Researcher: The target is a FeoA family protein from Balneolaceae: MLLSDMKKSGRGVVSSIAGKESRRLLEIGITPGCVIEVIRLAQMGFPVEVKVRGCLFSLQEEEARCIAIQV

The starting design is an 83-residue minibinder: MSEELEKRFGIRIKLGSQIVKTPIPLSEFKEVVEIIIKEYGLKIEYESVDEEKNTALVYASSKDISLDVGQNEDGTINIYLRR

Predicted complex (target, then binder):
Amino acid sequence: MLLSDMKKSGRGVVSSIAGKESRRLLEIGITPGCVIEVIRLAQMGFPVEVKVRGCLFSLQEEEARCIAIQV
Amino acid sequence: MSEELEKRFGIRIKLGSQIVKTPIPLSEFKEVVEIIIKEYGLKIEYESVDEEKNTALVYASSKDISLDVGQNEDGTINIYLRR
Repeated sequence: MLLSDMKKSGRGVVSSIAGKESRRLLEIGITPGCVIEVIRLAQMGFPVEVKVRGCLFSLQEEEARCIAIQV
Repeated sequence: MSEELEKRFGIRIKLGSQIVKTPIPLSEFKEVVEIIIKEYGLKIEYESVDEEKNTALVYASSKDISLDVGQNEDGTINIYLRR
């Protein structure tokens, strides 16, 4: 599934990264094999607040759509 | 404004992703955010604060610039500035 498909908090393991927003994701350390935890969803569903390697980031819908995860 | 960030917090704002590894308290994080927002003329679009974990996250933007800035549990700060 894509990270953009998560509708509530939870955790997944990144399986692949693809799309035009992939550069930022790689820069902040979101890579295949890493654990990504959805901490909070905004009222409209995005941005989502995620935790990766102990660090918090906000991801917009187009960024979350670039991240495939296994839950 | 950027001079205040550097002198008080050791932060130099640049395009792209960066991390400030020197921990700061949440009150100082809020000052950092306010300084950046004022310097670039940004509007806060999303913010989240967890005082129990001492974490925060702010997304702010203008028509030309967006800012993602967050404070982690250990007090370090991630900054992502995009044009």

How does it sit on the target?

Modeller: All structures and changes in binding here are computed predictions, unconfirmed by measurement. The binder lays its strands against the target. Its L57 rests on target E49, F57 and S58, its Y46 covers target A42 and P47, and its Y59 and Y80 lean on target Q60 and R24, respectively. Binder S48 hydrogen-bonds to target R40 and E49, while binder D68, E73 and R82 form salt bridges with target R24, K51 and E21, in that order.

Researcher: Call the best design so far the parent. What does S61K do to it?

Modeller: Predicted binding is essentially unchanged, so the parent stays. Neither serine nor the longer lysine makes steady contact with the target from this spot on strand 3.

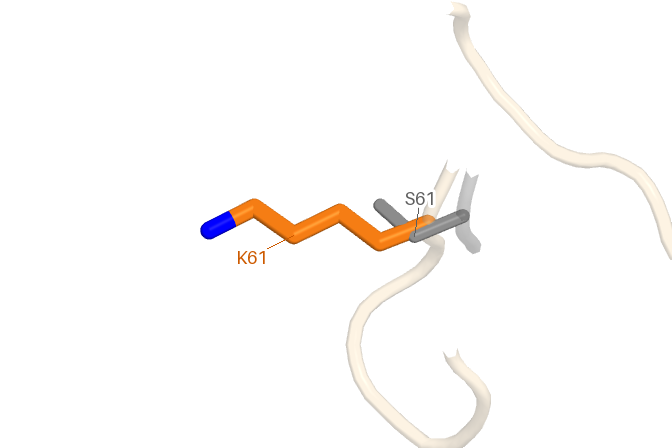
Binder S61K, with no target residue near enough to draw; close-ups show the old side chain in gray, the new in orange and target residues in blue. In every panel, a dashed line is a polar contact in that particular model; the text counts only contacts that most of the models share.

Researcher: What about Q18N/Q71F?

Modeller: The pair is predicted to boost binding, and this candidate becomes the parent. Binder loop residue 18 has no steady target contact in either form, and residue 71, on strand 4, only grazes target L56 before and after. Some contacts elsewhere disappear, including binder R82's salt bridge to target E21, so the contacts don't explain the gain.

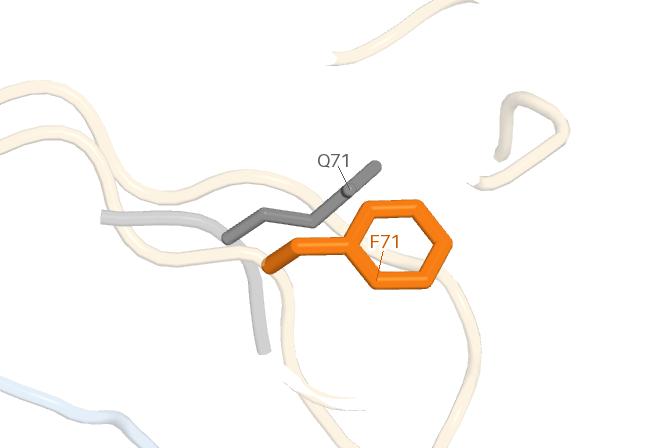
Binder Q71F, with no target residue close enough to show.

Researcher: And D68G?

Modeller: Predicted binding is sharply reduced, and the substitution is dropped. On binder strand 4, D68 forms a salt bridge with target R24 and hydrogen-bonds to target S58, including its backbone. With glycine, the binder cannot be placed reliably. The carboxylate probably serves as an anchor, and glycine may also loosen the strand.

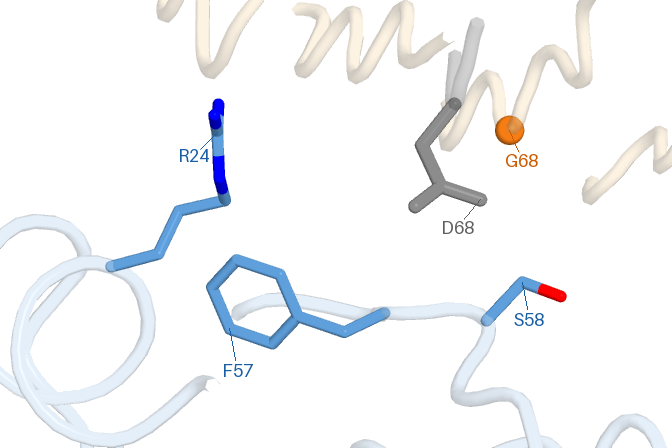
Binder D68G beside target R24, F57 and S58.

Researcher: How does K21Y/S48N fare?

Modeller: It is about as likely to bind as the parent, by the model, and isn't kept. On binder strand 2, asparagine does what serine does, lying against target R40 and hydrogen-bonding to E49. On strand 1, tyrosine gives up lysine's faint touch on target C55. Elsewhere, binder D68 loses its hold on target S58 while binder N18 and Y46 gain packing, which may balance out.

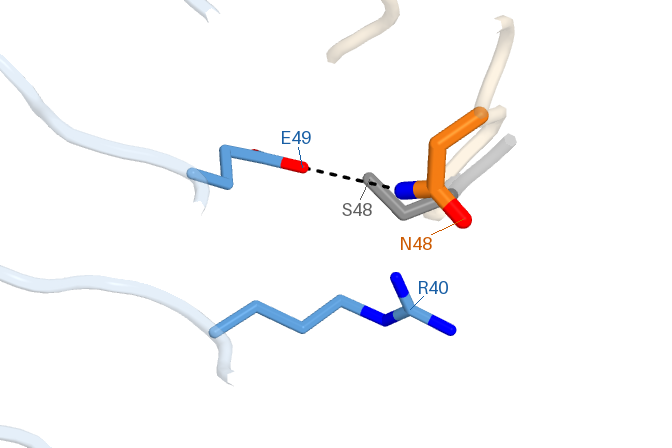
Binder S48N with target R40 and E49.

Researcher: What happens with D50S/Y80M?

Modeller: These substitutions are predicted to diminish binding, so the parent stands. Binder Y80, on strand 5, lies against target helix residues R24 and I28 and hydrogen-bonds to E27, whereas binder D50, on strand 2, only brushes target R40. The candidate has no dependable docked position. Losing the tyrosine's ring and hydroxyl seems the likelier cause, but neither substitution is tested alone.

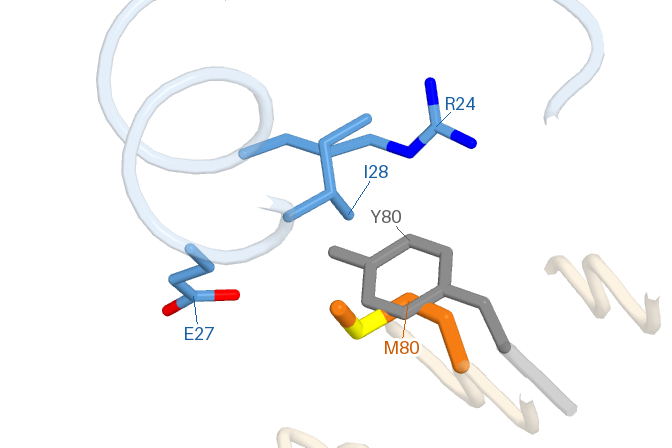
Binder Y80M facing target R24, E27 and I28.

Researcher: And I37L/R82W?

Modeller: Predicted binding is improved, and both are carried forward. Binder residue 37, in helix 2, has no steady target contact either way. On strand 5, binder R82 pairs with target E63 in this parent, but also presses against the similarly charged target R24. Tryptophan gives up the salt bridge and keeps the packing, and binder N78 regains contact with target F57. Relief of repulsion is plausible, though the credit belongs to the pair.

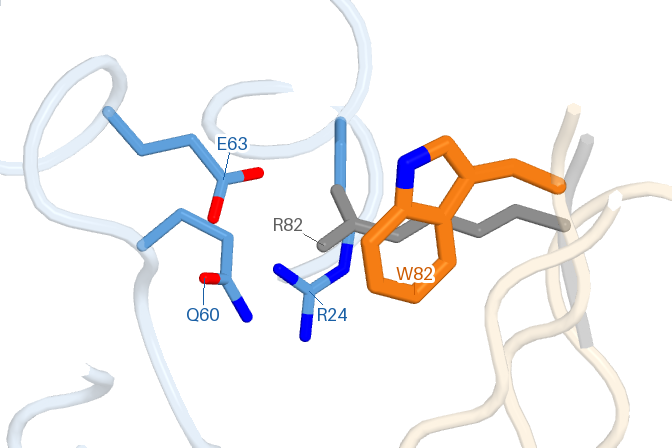
Binder R82W near target R24, Q60 and E63.

Researcher: What does P23L do?

Modeller: It leaves predicted binding much the same and isn't adopted. Neither residue at this binder loop position steadily engages the target. Binder I19 picks up a contact with target I28, without evident benefit.

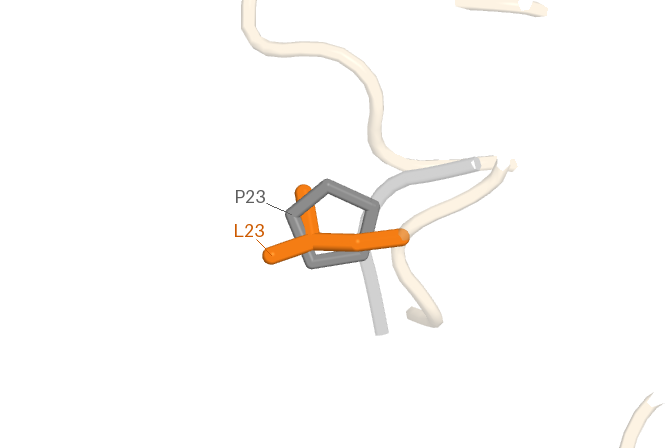
Binder P23L, with no target residue within drawing range.

Researcher: How about K7R?

Modeller: The model finds no real change in binding, so the parent remains. One positive side chain replaces another on binder helix 1, and neither makes lasting contact with the target.

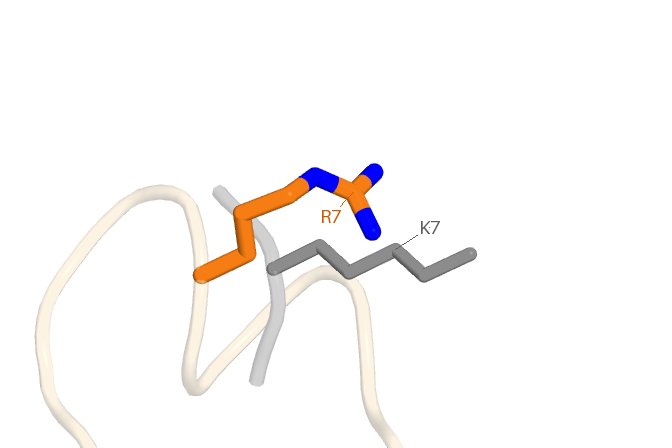
Binder K7R, with no target residue near enough to appear.

Researcher: What comes of Y46S?

Modeller: The candidate is less likely to bind, by the model, and tyrosine stays. From binder strand 2, Y46 covers target loop residues A42 and P47 and hydrogen-bonds to target E49. Serine retains only the P47 contact. It also has a hydroxyl, but is presumably too short to deliver it to the glutamate.

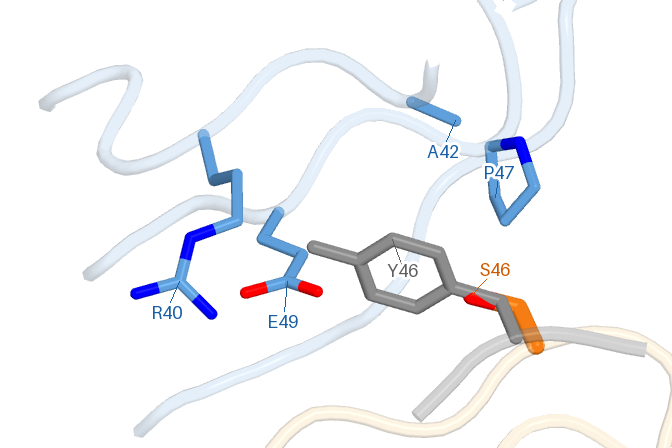
Binder Y46S with target R40, A42, P47 and E49.

Researcher: And Y46Q/Y59L?

Modeller: Predicted binding is reduced, and the pair is set aside. Binder Q46 touches target P47 but loses A42 and the hydrogen bond to E49. On strand 3, binder residue 59 shifts from target Q60 to P47 and S58. Binder D50's salt bridge to target R40 also goes, as does a hydrogen bond from binder D68 to target S58. The losses at 46 echo Y46S, though Y59L may contribute.

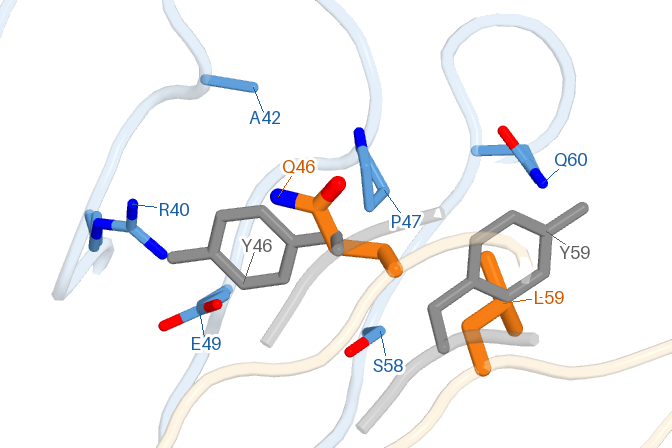
Binder Y46Q/Y59L among target R40, A42, P47, E49, S58 and Q60.

Researcher: What is the effect of E73D?

Modeller: Predicted binding holds about level, and the parent is retained. The shorter aspartate in this binder loop scarcely reaches target K51, with which glutamate forms a salt bridge. That bridge apparently adds little, as is common for charge pairs exposed to water.

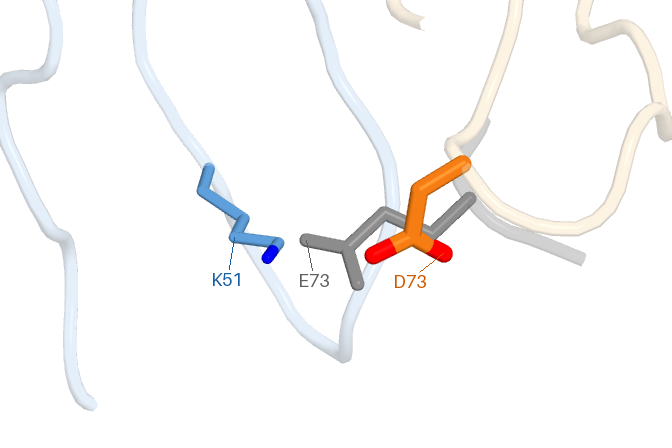
Binder E73D next to target K51.

Researcher: What about L57Y?

Modeller: It is predicted to diminish binding greatly and is discarded. Binder L57, on strand 3, nestles against target strand residues E49, L56, F57 and S58. With tyrosine, no trustworthy arrangement of the complex emerges. Something about that side chain, perhaps its polar hydroxyl, seems not to suit the site.

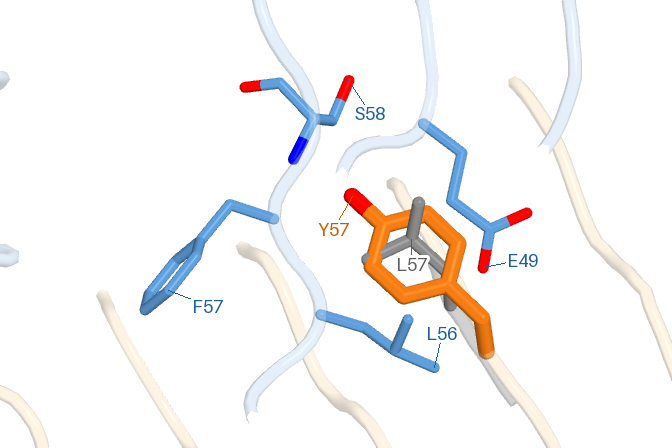
Binder L57Y with target E49, L56, F57 and S58.

Researcher: And L57F?

Modeller: This candidate is more likely to bind, by the model, and becomes the parent. Binder F57 meets the same target residues as leucine, and its broad nonpolar ring may fill the space more fully. Its neighbours adjust: binder Y46 gains packing against target E49, and binder Y59 shifts its packing from target Q60 to S58. Since a ring fits, tyrosine's trouble probably lies in the hydroxyl.

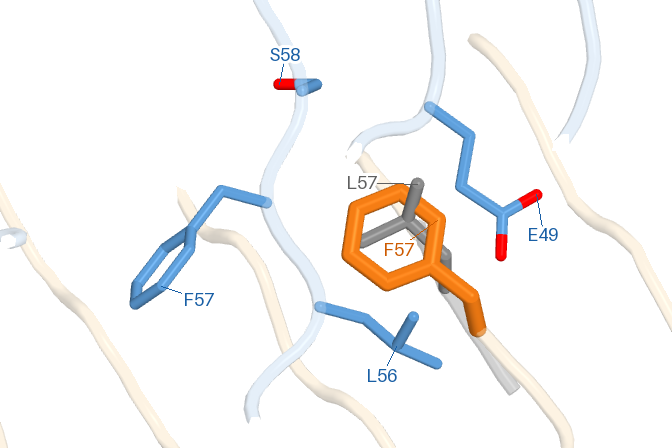
Binder L57F with target E49, L56, F57 and S58.

Researcher: How does T22E do?

Modeller: It is predicted to boost binding and joins the parent. Neither threonine nor glutamate in this binder loop has a steady target partner. Binder N18 now settles against target F57, so the effect may be indirect, but the contacts offer no firm explanation.

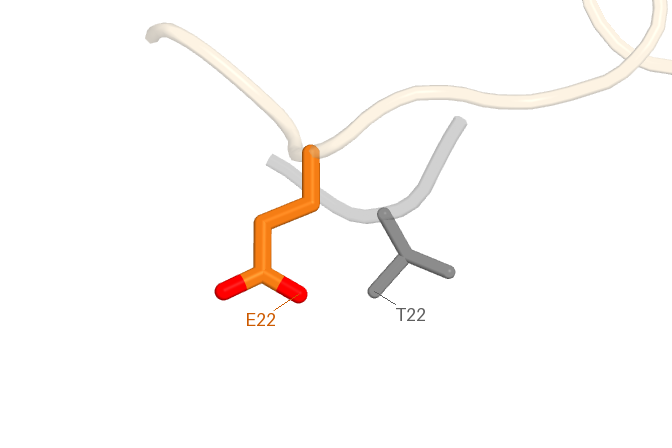
Binder T22E, with no target residue close enough to draw.

Researcher: What happens with F57V/Y59R?

Modeller: Predicted binding falls steeply, and neither is kept. The small valine at binder 57 touches only target E49, losing L56, F57 and S58. Binder R59 trades tyrosine's hydrogen bond to target Q60 for one to the S58 backbone and a salt bridge with E63. It also brings positive charge close to target R24, which loses its bridge to binder D68. Lost packing and repulsion could both contribute.

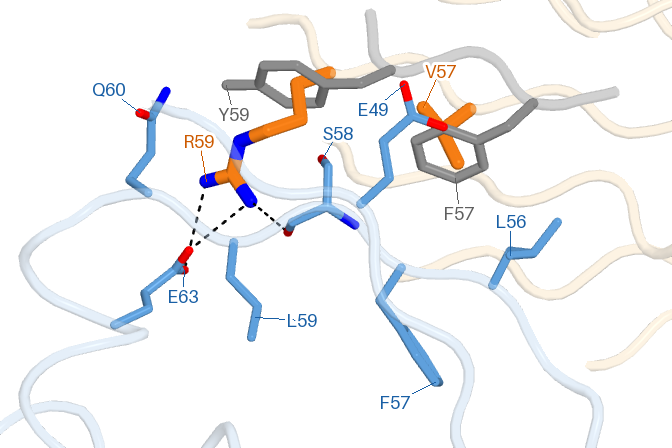
Binder F57V/Y59R among target E49, L56, F57, S58, Q60 and E63.

Researcher: And F57Y?

Modeller: The candidate is far less likely to bind, by the model, so phenylalanine stays. The parent's ring sits against target E49, L56, F57 and S58, and adding just a hydroxyl leaves the binder without a reliable placement. As with L57Y, the site probably lacks room or a hydrogen-bond partner for that group.

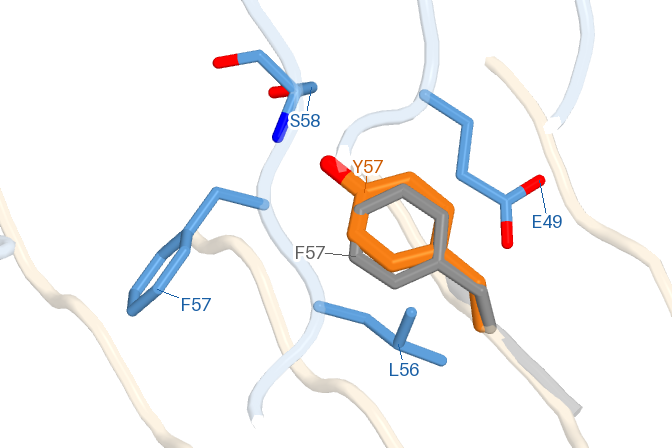
Binder F57Y laid onto the parent's pose, with target E49, L56, F57 and S58.

Researcher: What about Y46W/N72D?

Modeller: Predicted binding is greatly reduced, and the parent stands. Tryptophan at binder 46 keeps tyrosine's packing and adds target R40, but both it and binder S48 lose their hydrogen bonds to target E49. On strand 4, binder N72 only skims target G54, C55 and L56. Aspartate there rests on L56 and pairs with target K51, which loses its bridge to binder E73. Depriving E49 of its partners may outweigh the new contacts, but the substitutions can't be judged separately.

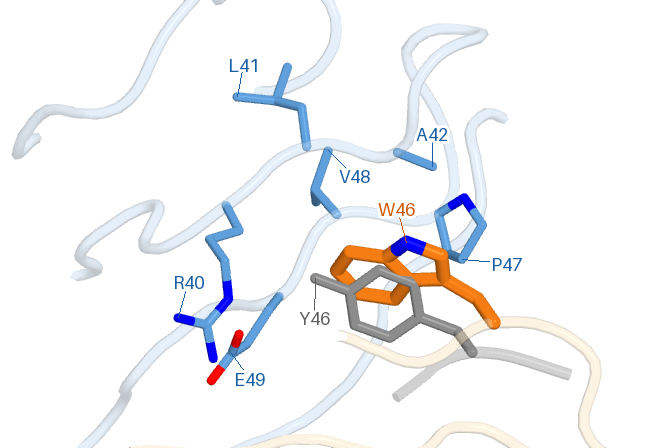
Binder Y46W with target R40, A42, P47, E49 and their neighbours.

Researcher: What does V49A do?

Modeller: Predicted binding is about the same, so it isn't carried forward. Binder V49, on strand 2, hardly meets target R40. With alanine, the binder's backbone hydrogen-bonds to that arginine, to no clear advantage.

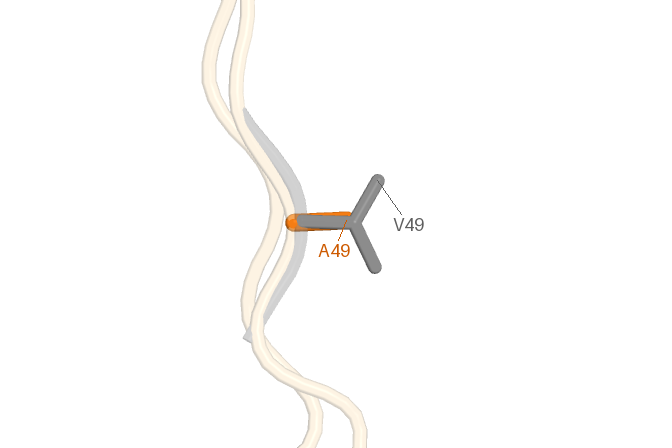
Binder V49A, with no target residue drawn.

Researcher: And F57I?

Modeller: Isoleucine is predicted to diminish binding and is passed over. It keeps contact with target E49, L56 and F57 but misses S58, and neighbouring binder Y59 slips off target P47 and S58 toward Q60. A side chain branching so near the backbone probably covers this patch less well than the flat ring.

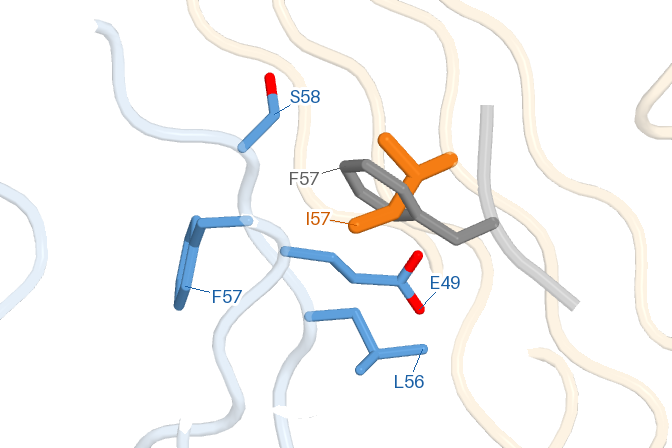
Binder F57I with target E49, L56, F57 and S58.

Researcher: Which design comes out best overall?

Modeller: The one carrying Q18N/T22E/I37L/L57F/Q71F/R82W. Its predicted binding is far better than the starting design's, and its interface is modelled with confidence. Its sequence is: MSEELEKRFGIRIKLGSNIVKEPIPLSEFKEVVEIILKEYGLKIEYESVDEEKNTAFVYASSKDISLDVGFNEDGTINIYLWR

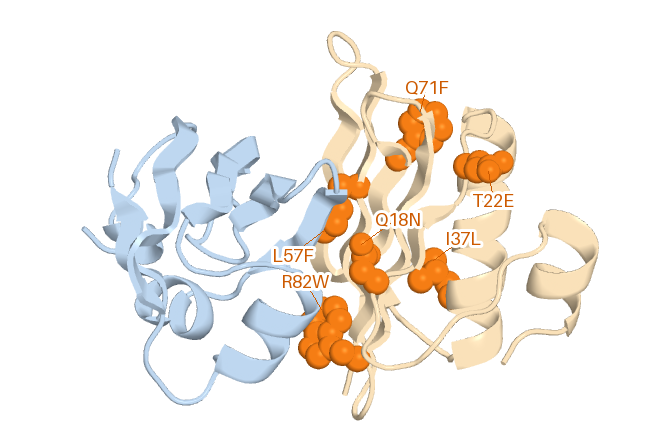
The whole final complex, with the target pale blue, the binder pale orange and the side chains that differ from the start as orange spheres.

Researcher: So what does this target want from a binder?

Modeller: The predictions favor aromatic packing supported by well-placed polar groups. At binder 57, against target E49, L56, F57 and S58, they prefer phenylalanine to leucine or isoleucine and strongly disfavor tyrosine. At binder 46 they favor tyrosine, which covers target A42 and P47 and joins binder S48 in hydrogen-bonding to target E49. At binder 68 they favor aspartate, linking target R24 and S58.

Paired substitutions suggest, less firmly, tyrosines at binder 59 and 80, tryptophan at 82, and keeping positive charge away from target R24. Binder N18, E22, L37 and F71 arrive with predicted gains, but their roles are unclear, and the salt bridge to target K51 looks dispensable. Above all, the predictions argue against shrinking binder 46, 57 or 68, or putting a hydroxyl on the ring at 57.